Designing a Nanobody Against Rhodocoxin

An acidic protein surface is a demanding thing to bind. Its carboxylates are comfortably solvated, and a partner that covers them must repay the lost water with well-placed salt bridges and hydrogen bonds. The site considered here, on rhodocoxin from Bacteroidota, added a complication: its acidic helix and adjoining loops also carried lysines and exposed hydrophobic side chains. The binder was a nanobody (VHH) of 114 residues. All structures and binding outcomes described here were computed, and none was measured.

Target sequence: MKDEITITVTDQTGIQHTLICPLEIGLTLKDICKAYELPMEAMCGGMAMCATCHCFILNNAASLSEKSDVEDALLSELFTSKETSRLACQIYLTAQMDGLAIEIAAN

Starting nanobody: DVQLQESGGGLVQAGGSLRLSCAASGSIAGFSAMGWWRQAPGKEREFVARIRQSGKIRLADSVKGRFTISIDSAENTLALQMNRLKPEDTAVYYCFATRRTKYWGQGTQVTVSS

Predicted structure:
């Protein structure tokens, strides 16, 4: 049984990062990006649920839970949002996400 | 490539109504969402309304109760019904449609005189 997964994150400058992510209950994609000091924390400004943790899902979208109504509303008010858009603070890590690739959005 | 064309803009007195339309060159059934943004002179662009393929609607707080967004699948058009217009609604209104890429129209001017 896996107790960690690997996620690839492309930051706003186009640099790819490989993140080793423990599978802890309640751990989100935002939490992992913050632990690796990727720029997502600065974009969120410390808000618990904000549009500044916007990212694009590059593969394996079926492994993700559906967007809640709140997430959908927040994404709708982002000029750069598109079909692949998610908020990283709403993505709770699971074993099925091993190999997930995302790109941090420039808002 | 998808082409979006807005129509229905114009000059109207405060309290009046306008209906904007957005025609798409391809089938709108393929888009995950369609909607409207606006930009007034000297201001940042502002979200107005969006309807998803599922039928879920989102309206900006500033237009709730006054604007209605709809899709006419038979005519392949998106509409924005704007009622009780205020001078603050004066802007260029842009239609958008979203898949893996976001497509924009050229914009239509709405001017609300006091």

Residues are numbered sequentially along each chain, without an antibody numbering scheme. In the starting model, the nanobody's CDR2 faced the target's helical residues Asp69, Asp72, Ala73, Ser76 and Glu77, while CDR1 and CDR3 met the loop around Glu83. The framework residues Trp37, Arg45, Phe47 and Trp104 covered the target from Ser76 to Phe79. Each mutant was made from, and compared with, the best design so far, called the incumbent. Edits always refer to the nanobody.

Mutant 1. R58H changed a CDR2 arginine that lay against the target's Ala73 and Ser76 and formed a salt bridge with Glu77. Computed binding went up, and the edit was kept. His58 touched all three target residues and hydrogen-bonded to Glu77, while the nanobody's Arg52 gained a hydrogen bond to Ser76. The salt bridge was evidently dispensable, and a compact polar ring may have fitted the helix better than a long, flexible chain.

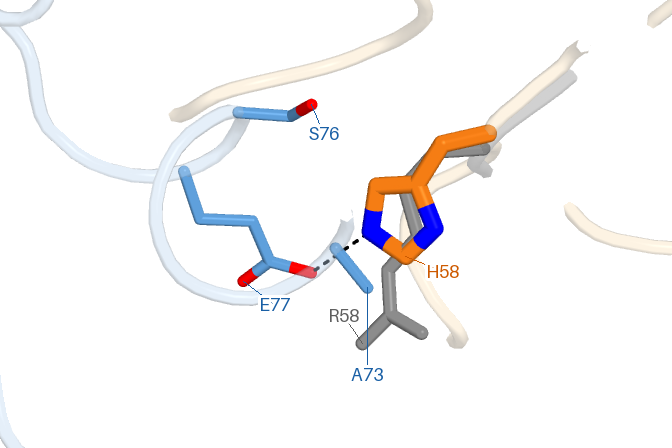
R58H beside target residues Ala73, Ser76 and Glu77, with the old side chain in gray, the new one in orange and the target's residues in blue. Each close-up shows one of several predicted models, with close polar atoms joined by dashes; the description keeps to bonds found in a majority of the models.

Mutant 2. R100Y altered CDR3, where Arg100 used its backbone to hydrogen-bond to the target's Glu83. The edit was predicted to weaken binding greatly and was discarded. The mutant could not be placed on the target with confidence. Tyrosine offers the same backbone groups as arginine, so the old contact did not explain the loss.

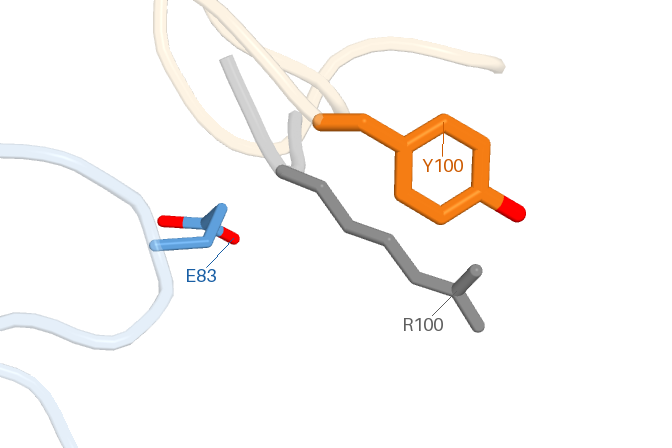
R100Y beside the target's Glu83.

Mutant 3. R52Y replaced a CDR2 arginine that rested against the target's Asp72, formed a salt bridge with it and hydrogen-bonded to Ser76. Computed binding fell sharply, leaving the incumbent in place. No reliable complex emerged. Tyrosine can donate a hydrogen bond but carries no positive charge, and the aspartate probably needed that charge beside it.

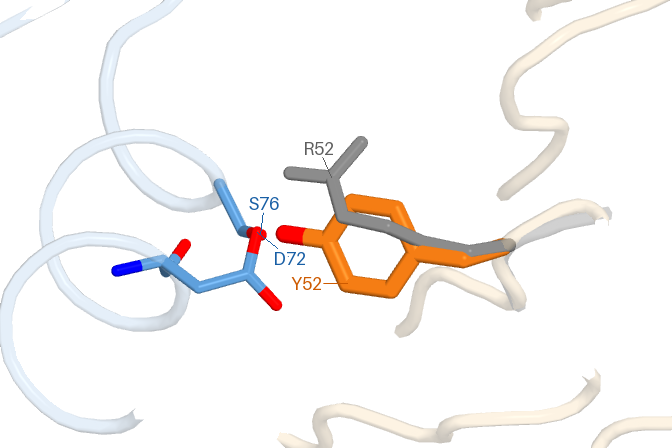
R52Y laid onto the earlier design's pose, with the target's Asp72 and Ser76.

Mutant 4. R50S shortened the other CDR2 arginine that paired with the target's Asp72 and hydrogen-bonded to Ser76. This was predicted to weaken binding severely, and the edit was dropped. The model gave no settled binding orientation. Serine is neutral and presumably too short to reach either partner. Together with mutant 3, this suggested that neither arginine could cover for the other.

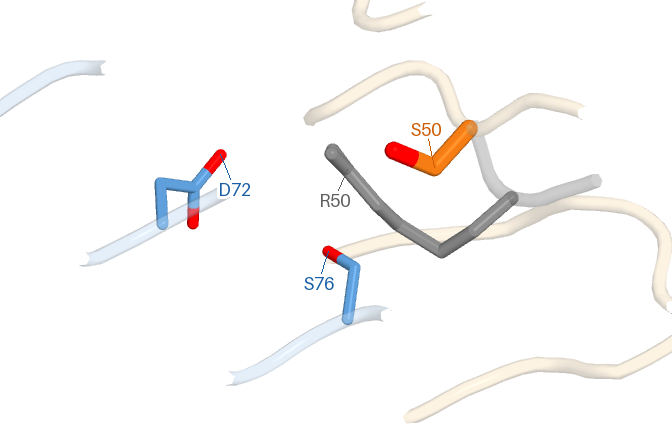
R50S beside the target's Asp72 and Ser76.

Mutant 5. S32R and R99Q were made together. Ser32 in CDR1 touched the target's Glu83, and Arg99 in CDR3 shared a backbone-to-backbone hydrogen bond with the same residue. Computed binding went down steeply, so neither edit was retained. The position of the nanobody became uncertain. Placing an arginine near a glutamate might have seemed attractive, but the target's Lys67 and Lys82 also bordered the site and could have repelled it. The effects of the two edits could not be separated.

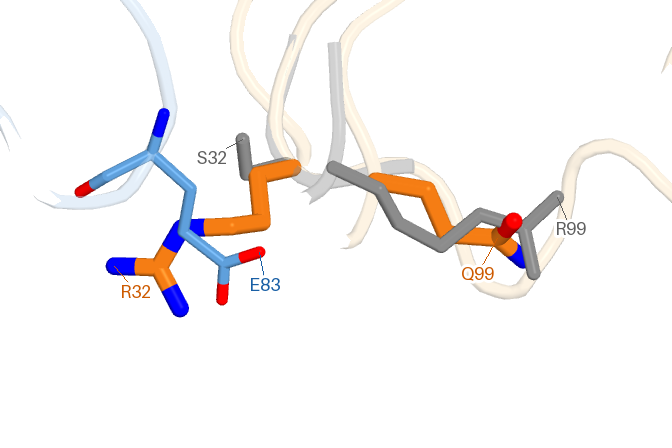
S32R and R99Q laid onto the earlier design's pose, with the target's Glu83.

Mutant 6. K102R exchanged one basic residue for another in CDR3, where Lys102 hydrogen-bonded to the target backbone at Phe79 and Ser81. A large drop in computed binding followed, and lysine stayed. No dependable arrangement of the two proteins was found. Since the charge was unchanged, shape was the likely cause: a compact ammonium group can sit between backbone carbonyls that a broad, flat guanidinium group may fit poorly.

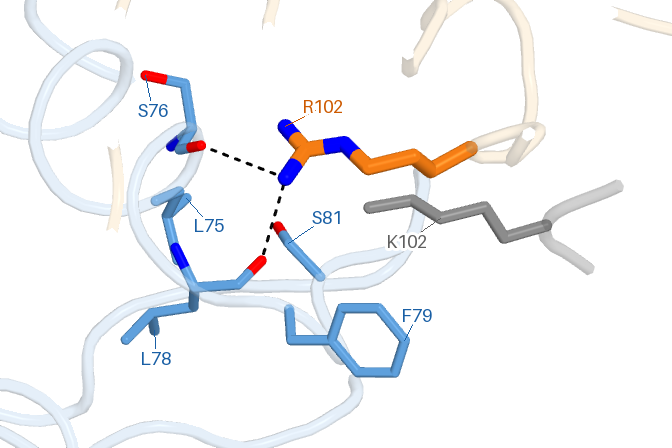
K102R beside the target's Leu75, Ser76, Leu78, Phe79 and Ser81.

Mutant 7. R99K made the opposite exchange, at the CDR3 residue whose backbone paired with that of the target's Glu83. It was predicted to weaken binding markedly and was set aside. The mutant lacked a convincing docked structure. Both the charge and the backbone groups had been preserved, so the contacts offered no clear explanation.

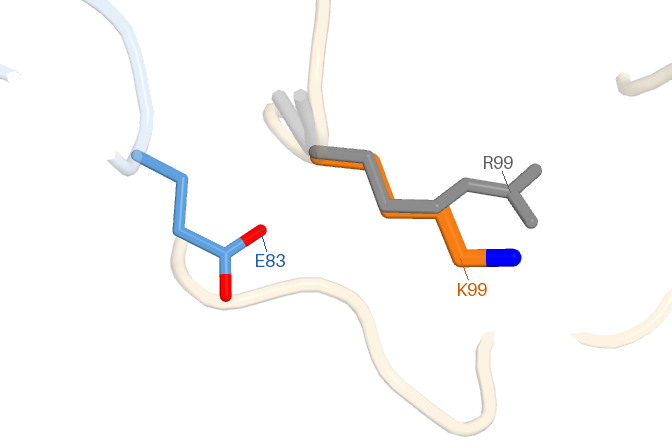
R99K beside the target's Glu83.

Mutant 8. R100G removed the side chain from the CDR3 residue whose backbone hydrogen-bonded to the target's Glu83. Computed binding went far down, and the incumbent stood. The complex could not be modelled with confidence. Glycine gives a backbone more freedom, which may have unsettled the loop in this particular sequence.

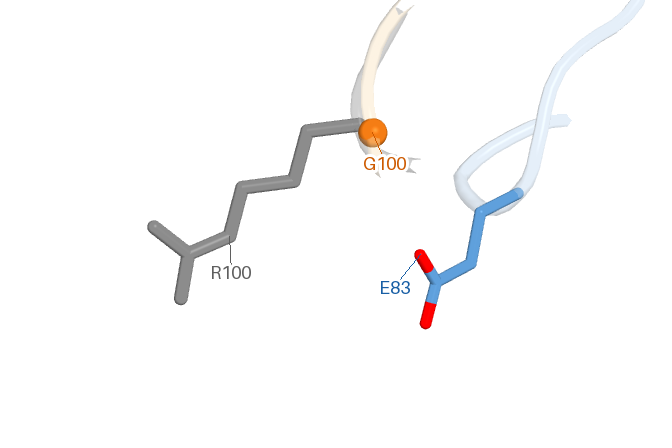
R100G laid onto the earlier design's pose, with the target's Glu83.

Mutant 9. H58R and T98R combined edits in CDR2 and CDR3. His58 lay along the target's Ala73, Ser76 and Glu77, hydrogen-bonding to the last of these, and Thr98 touched Lys82. The pair was predicted to weaken binding greatly and was rejected. No trustworthy binding mode remained. Because H58R restored the original residue, this mutant was simply the starting design, which did dock, plus T98R. Arg98 was therefore the main suspect, probably because it brought a positive charge up to Lys82.

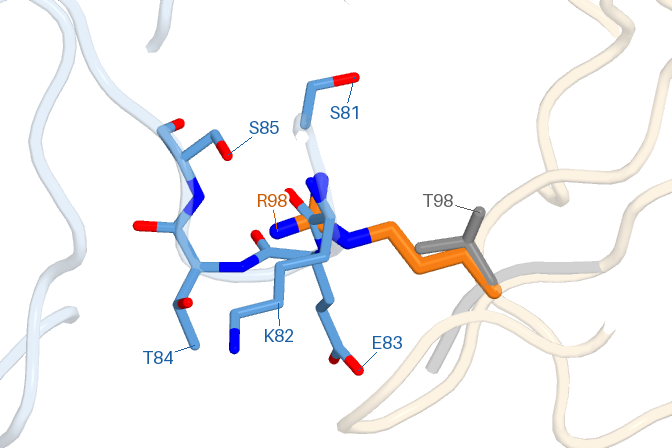
T98R laid onto the earlier design's pose, with the target's Ser81, Lys82, Glu83, Thr84 and Ser85.

Mutant 10. R52E and R100Y replaced two arginines. Arg52 engaged the target's Asp72 and Ser76, and the backbone of Arg100 bonded to Glu83. Computed binding dropped heavily, and both edits were abandoned. The nanobody again had no well-defined place on the target. A glutamate facing Asp72 would be expected to turn attraction into repulsion, but R100Y had been damaging on its own, so the cost of the charge reversal was unknown.

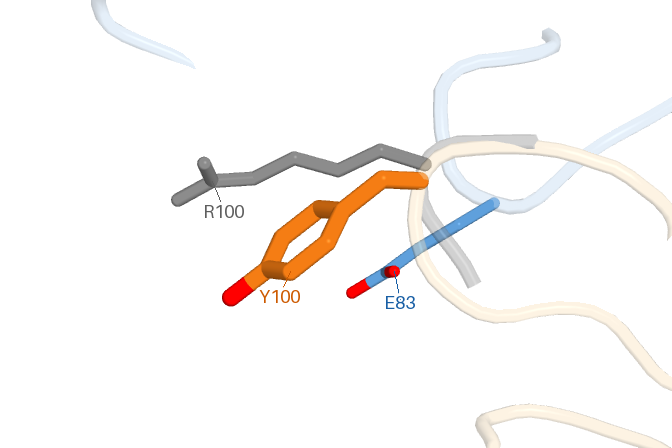
R100Y laid onto the earlier design's pose, with the target's Glu83.

Mutant 11. R100Y and T101S changed adjacent CDR3 residues. Arg100 made its backbone hydrogen bond to the target's Glu83, whereas Thr101 had no persistent contact with the target. The combination was predicted to weaken binding by a wide margin and was not carried forward. Its docking was unresolved. Trimming the neighbor to serine did not rescue Tyr100, and little could be learned about T101S itself.

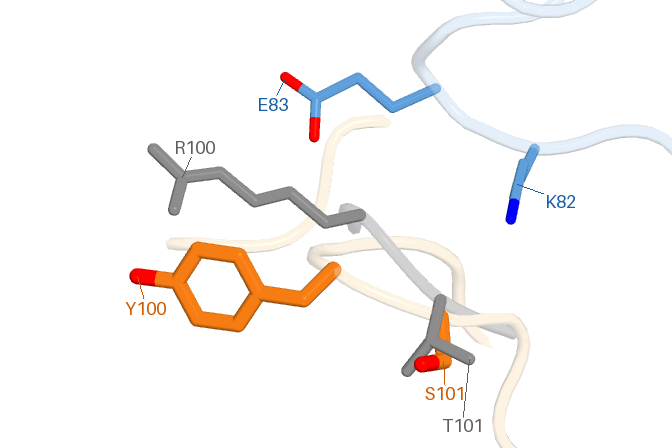
R100Y and T101S laid onto the earlier design's pose, with the target's Lys82 and Glu83.

Mutant 12. S32Y and T101D enlarged the CDR1 serine that touched the target's Glu83 and put an acid in place of the CDR3 threonine that had no regular partner. Computed binding went up, and this mutant became the incumbent. Tyr32 kept the contact with Glu83 and reached Lys67 with a hydrogen bond, while Asp101 made no lasting contact. The nanobody's Arg100 gained a backbone hydrogen bond to Lys82 and a contact with Thr84. Arg52 lost its bond to Ser76 and its close packing with Asp72, although the salt bridge survived. The reach of the tyrosine may have helped, as may a less positive CDR3, but neither edit was tested alone.

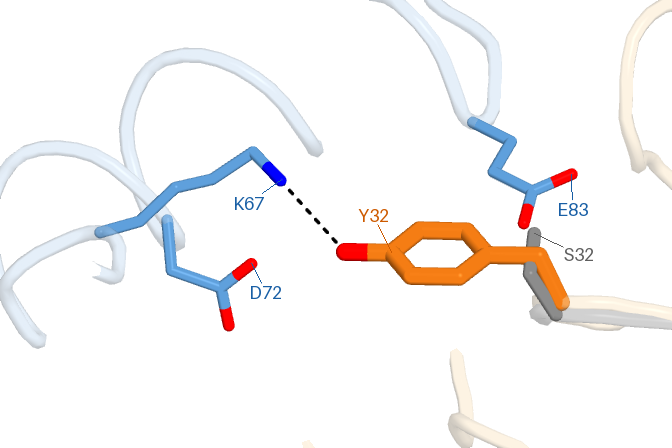
S32Y beside the target's Lys67, Asp72 and Glu83.

Mutant 13. T98E introduced an acid at the CDR3 position that touched the target's Lys82. The edit was predicted to strengthen binding and was adopted. Glu98 still lay against Lys82, and the nanobody's Arg50 and Lys102 settled against Ser76 and Ser81, respectively. No salt bridge appeared at position 98, so the gain may have come from looser electrostatic attraction and a closer fit. That reading agreed with the poor showing of arginine here.

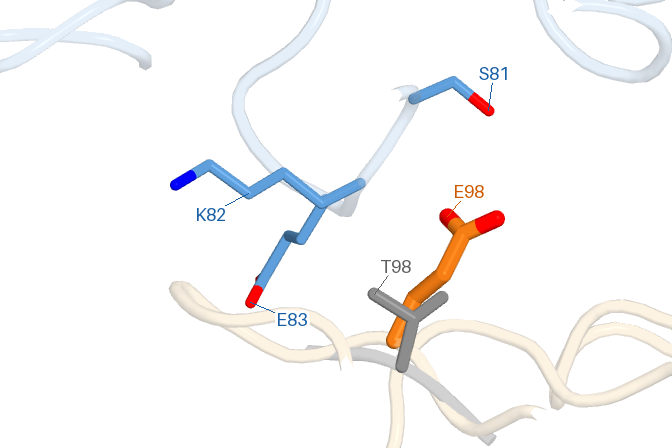
T98E beside the target's Ser81, Lys82 and Glu83.

Mutant 14. H58Y, R99Y and R100G were introduced at once. His58 touched the target's Ala73, Ser76 and Glu77, with a hydrogen bond to Glu77, and Arg99 paired backbones with Glu83. Arg100 by now hydrogen-bonded to the backbone of the target's Leu58, bonded through its own backbone to Lys82 and touched Thr84. Computed binding rose, and all three edits entered the incumbent. Tyr58 lay against Asp72 and Ala73 and hydrogen-bonded to Asp72. Tyr99 only grazed Glu83, but the backbone of Gly100 bonded to that residue, and Glu98 gained a hydrogen bond to its backbone. One possible cost was that Arg50 came close to the target's Lys67, a like charge. No single edit could take the credit. R100G had been strongly unfavorable in mutant 8, so its effect apparently depended on the surrounding sequence.

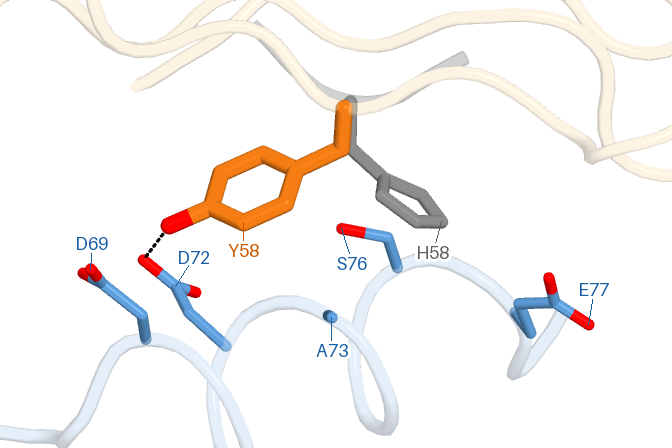
H58Y beside the target's Asp69, Asp72, Ala73, Ser76 and Glu77.

Mutant 15. E98D removed one methylene group from the CDR3 glutamate that lay against the target's Lys82 and hydrogen-bonded to the backbone of Glu83. Computed binding went down sharply, and glutamate was retained. The mutant yielded no credible complex, so negative charge alone was not enough. The short, neutral threonine had been tolerated in earlier designs, but a carboxylate here perhaps needed the length of glutamate to reach its hydrogen-bonding partner.

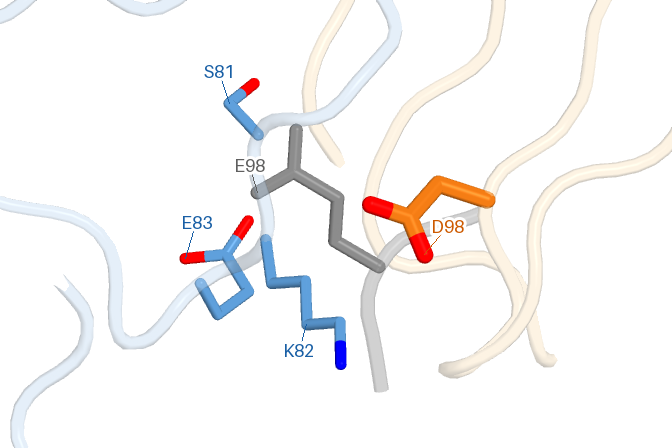
E98D beside the target's Ser81, Lys82 and Glu83.

Mutant 16. R50Y and Y58E both fell in CDR2. Arg50 formed a salt bridge with the target's Asp72, touched and hydrogen-bonded to Ser76, and sat near Lys67. Tyr58 rested on Asp72 and Ala73 and hydrogen-bonded to Asp72. The edits were predicted to weaken binding drastically, and the incumbent was unchanged. No confident placement was obtained. Any relief of the repulsion from Lys67 was probably outweighed by removing a positive partner of Asp72 and setting an acid beside it, although the two effects were not separated.

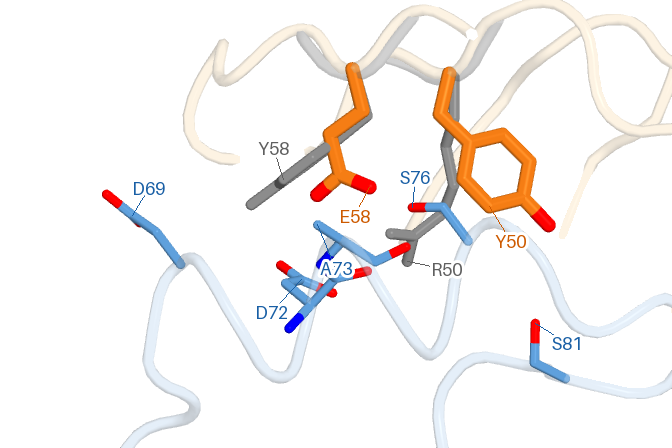
Y58E and R50Y laid onto the earlier design's pose, with the target's Asp69, Asp72, Ala73, Ser76 and Ser81.

The best design overall was mutant 14, which differed from the start by S32Y, R58Y, T98E, R99Y, R100G and T101D. Its computed binding was far above that of the starting nanobody, and its interface was predicted with confidence. In this model Asp101, which at first had no partner, formed a salt bridge with the target's Lys82.

Final nanobody: DVQLQESGGGLVQAGGSLRLSCAASGSIAGFYAMGWWRQAPGKEREFVARIRQSGKIYLADSVKGRFTISIDSAENTLALQMNRLKPEDTAVYYCFAEYGDKYWGQGTQVTVSS

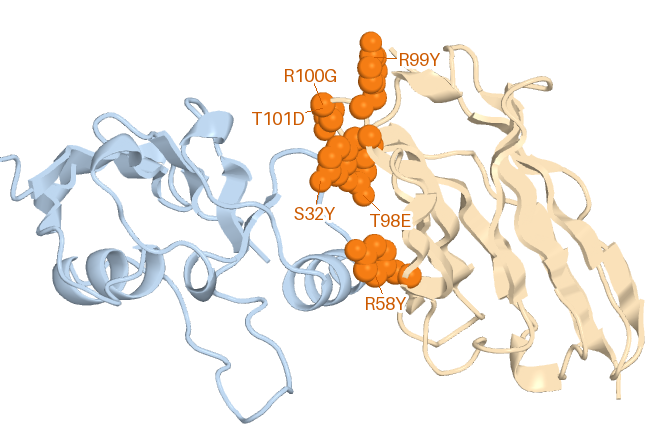
The whole final complex, with the target in pale blue, the nanobody in pale orange and the side chains that differ from the start as orange spheres.

The predictions favored a binder that matched the target's charges locally. Facing the acidic helix, they favored arginines at nanobody positions 50 and 52, both paired with Asp72, and a polar ring at 58, either histidine or, in the best design, tyrosine. Facing the loop, they favored glutamate at 98 beside Lys82 and lysine at 102 for the backbone of Phe79 and Ser81. Tyr32, spanning Lys67 and Glu83, and Asp101, paired with Lys82, were favored as a pair. The nanobody's Lys56 bridged to Asp69, and its Trp37, Arg45, Phe47 and Trp104 covered the patch around Leu78 and Phe79, but these positions were never varied.

The predictions argued against removing either arginine from Asp72 or adding a positive charge at position 98. They also disfavored the seemingly conservative exchanges K102R, R99K and E98D. Tyrosine at 100 fared badly in every mutant that carried it, and glycine there was accepted only in the company of other edits. In these models, the target called for positive charge toward its helix, negative charge toward Lys82, and side chains of the right length and shape to reach its backbone.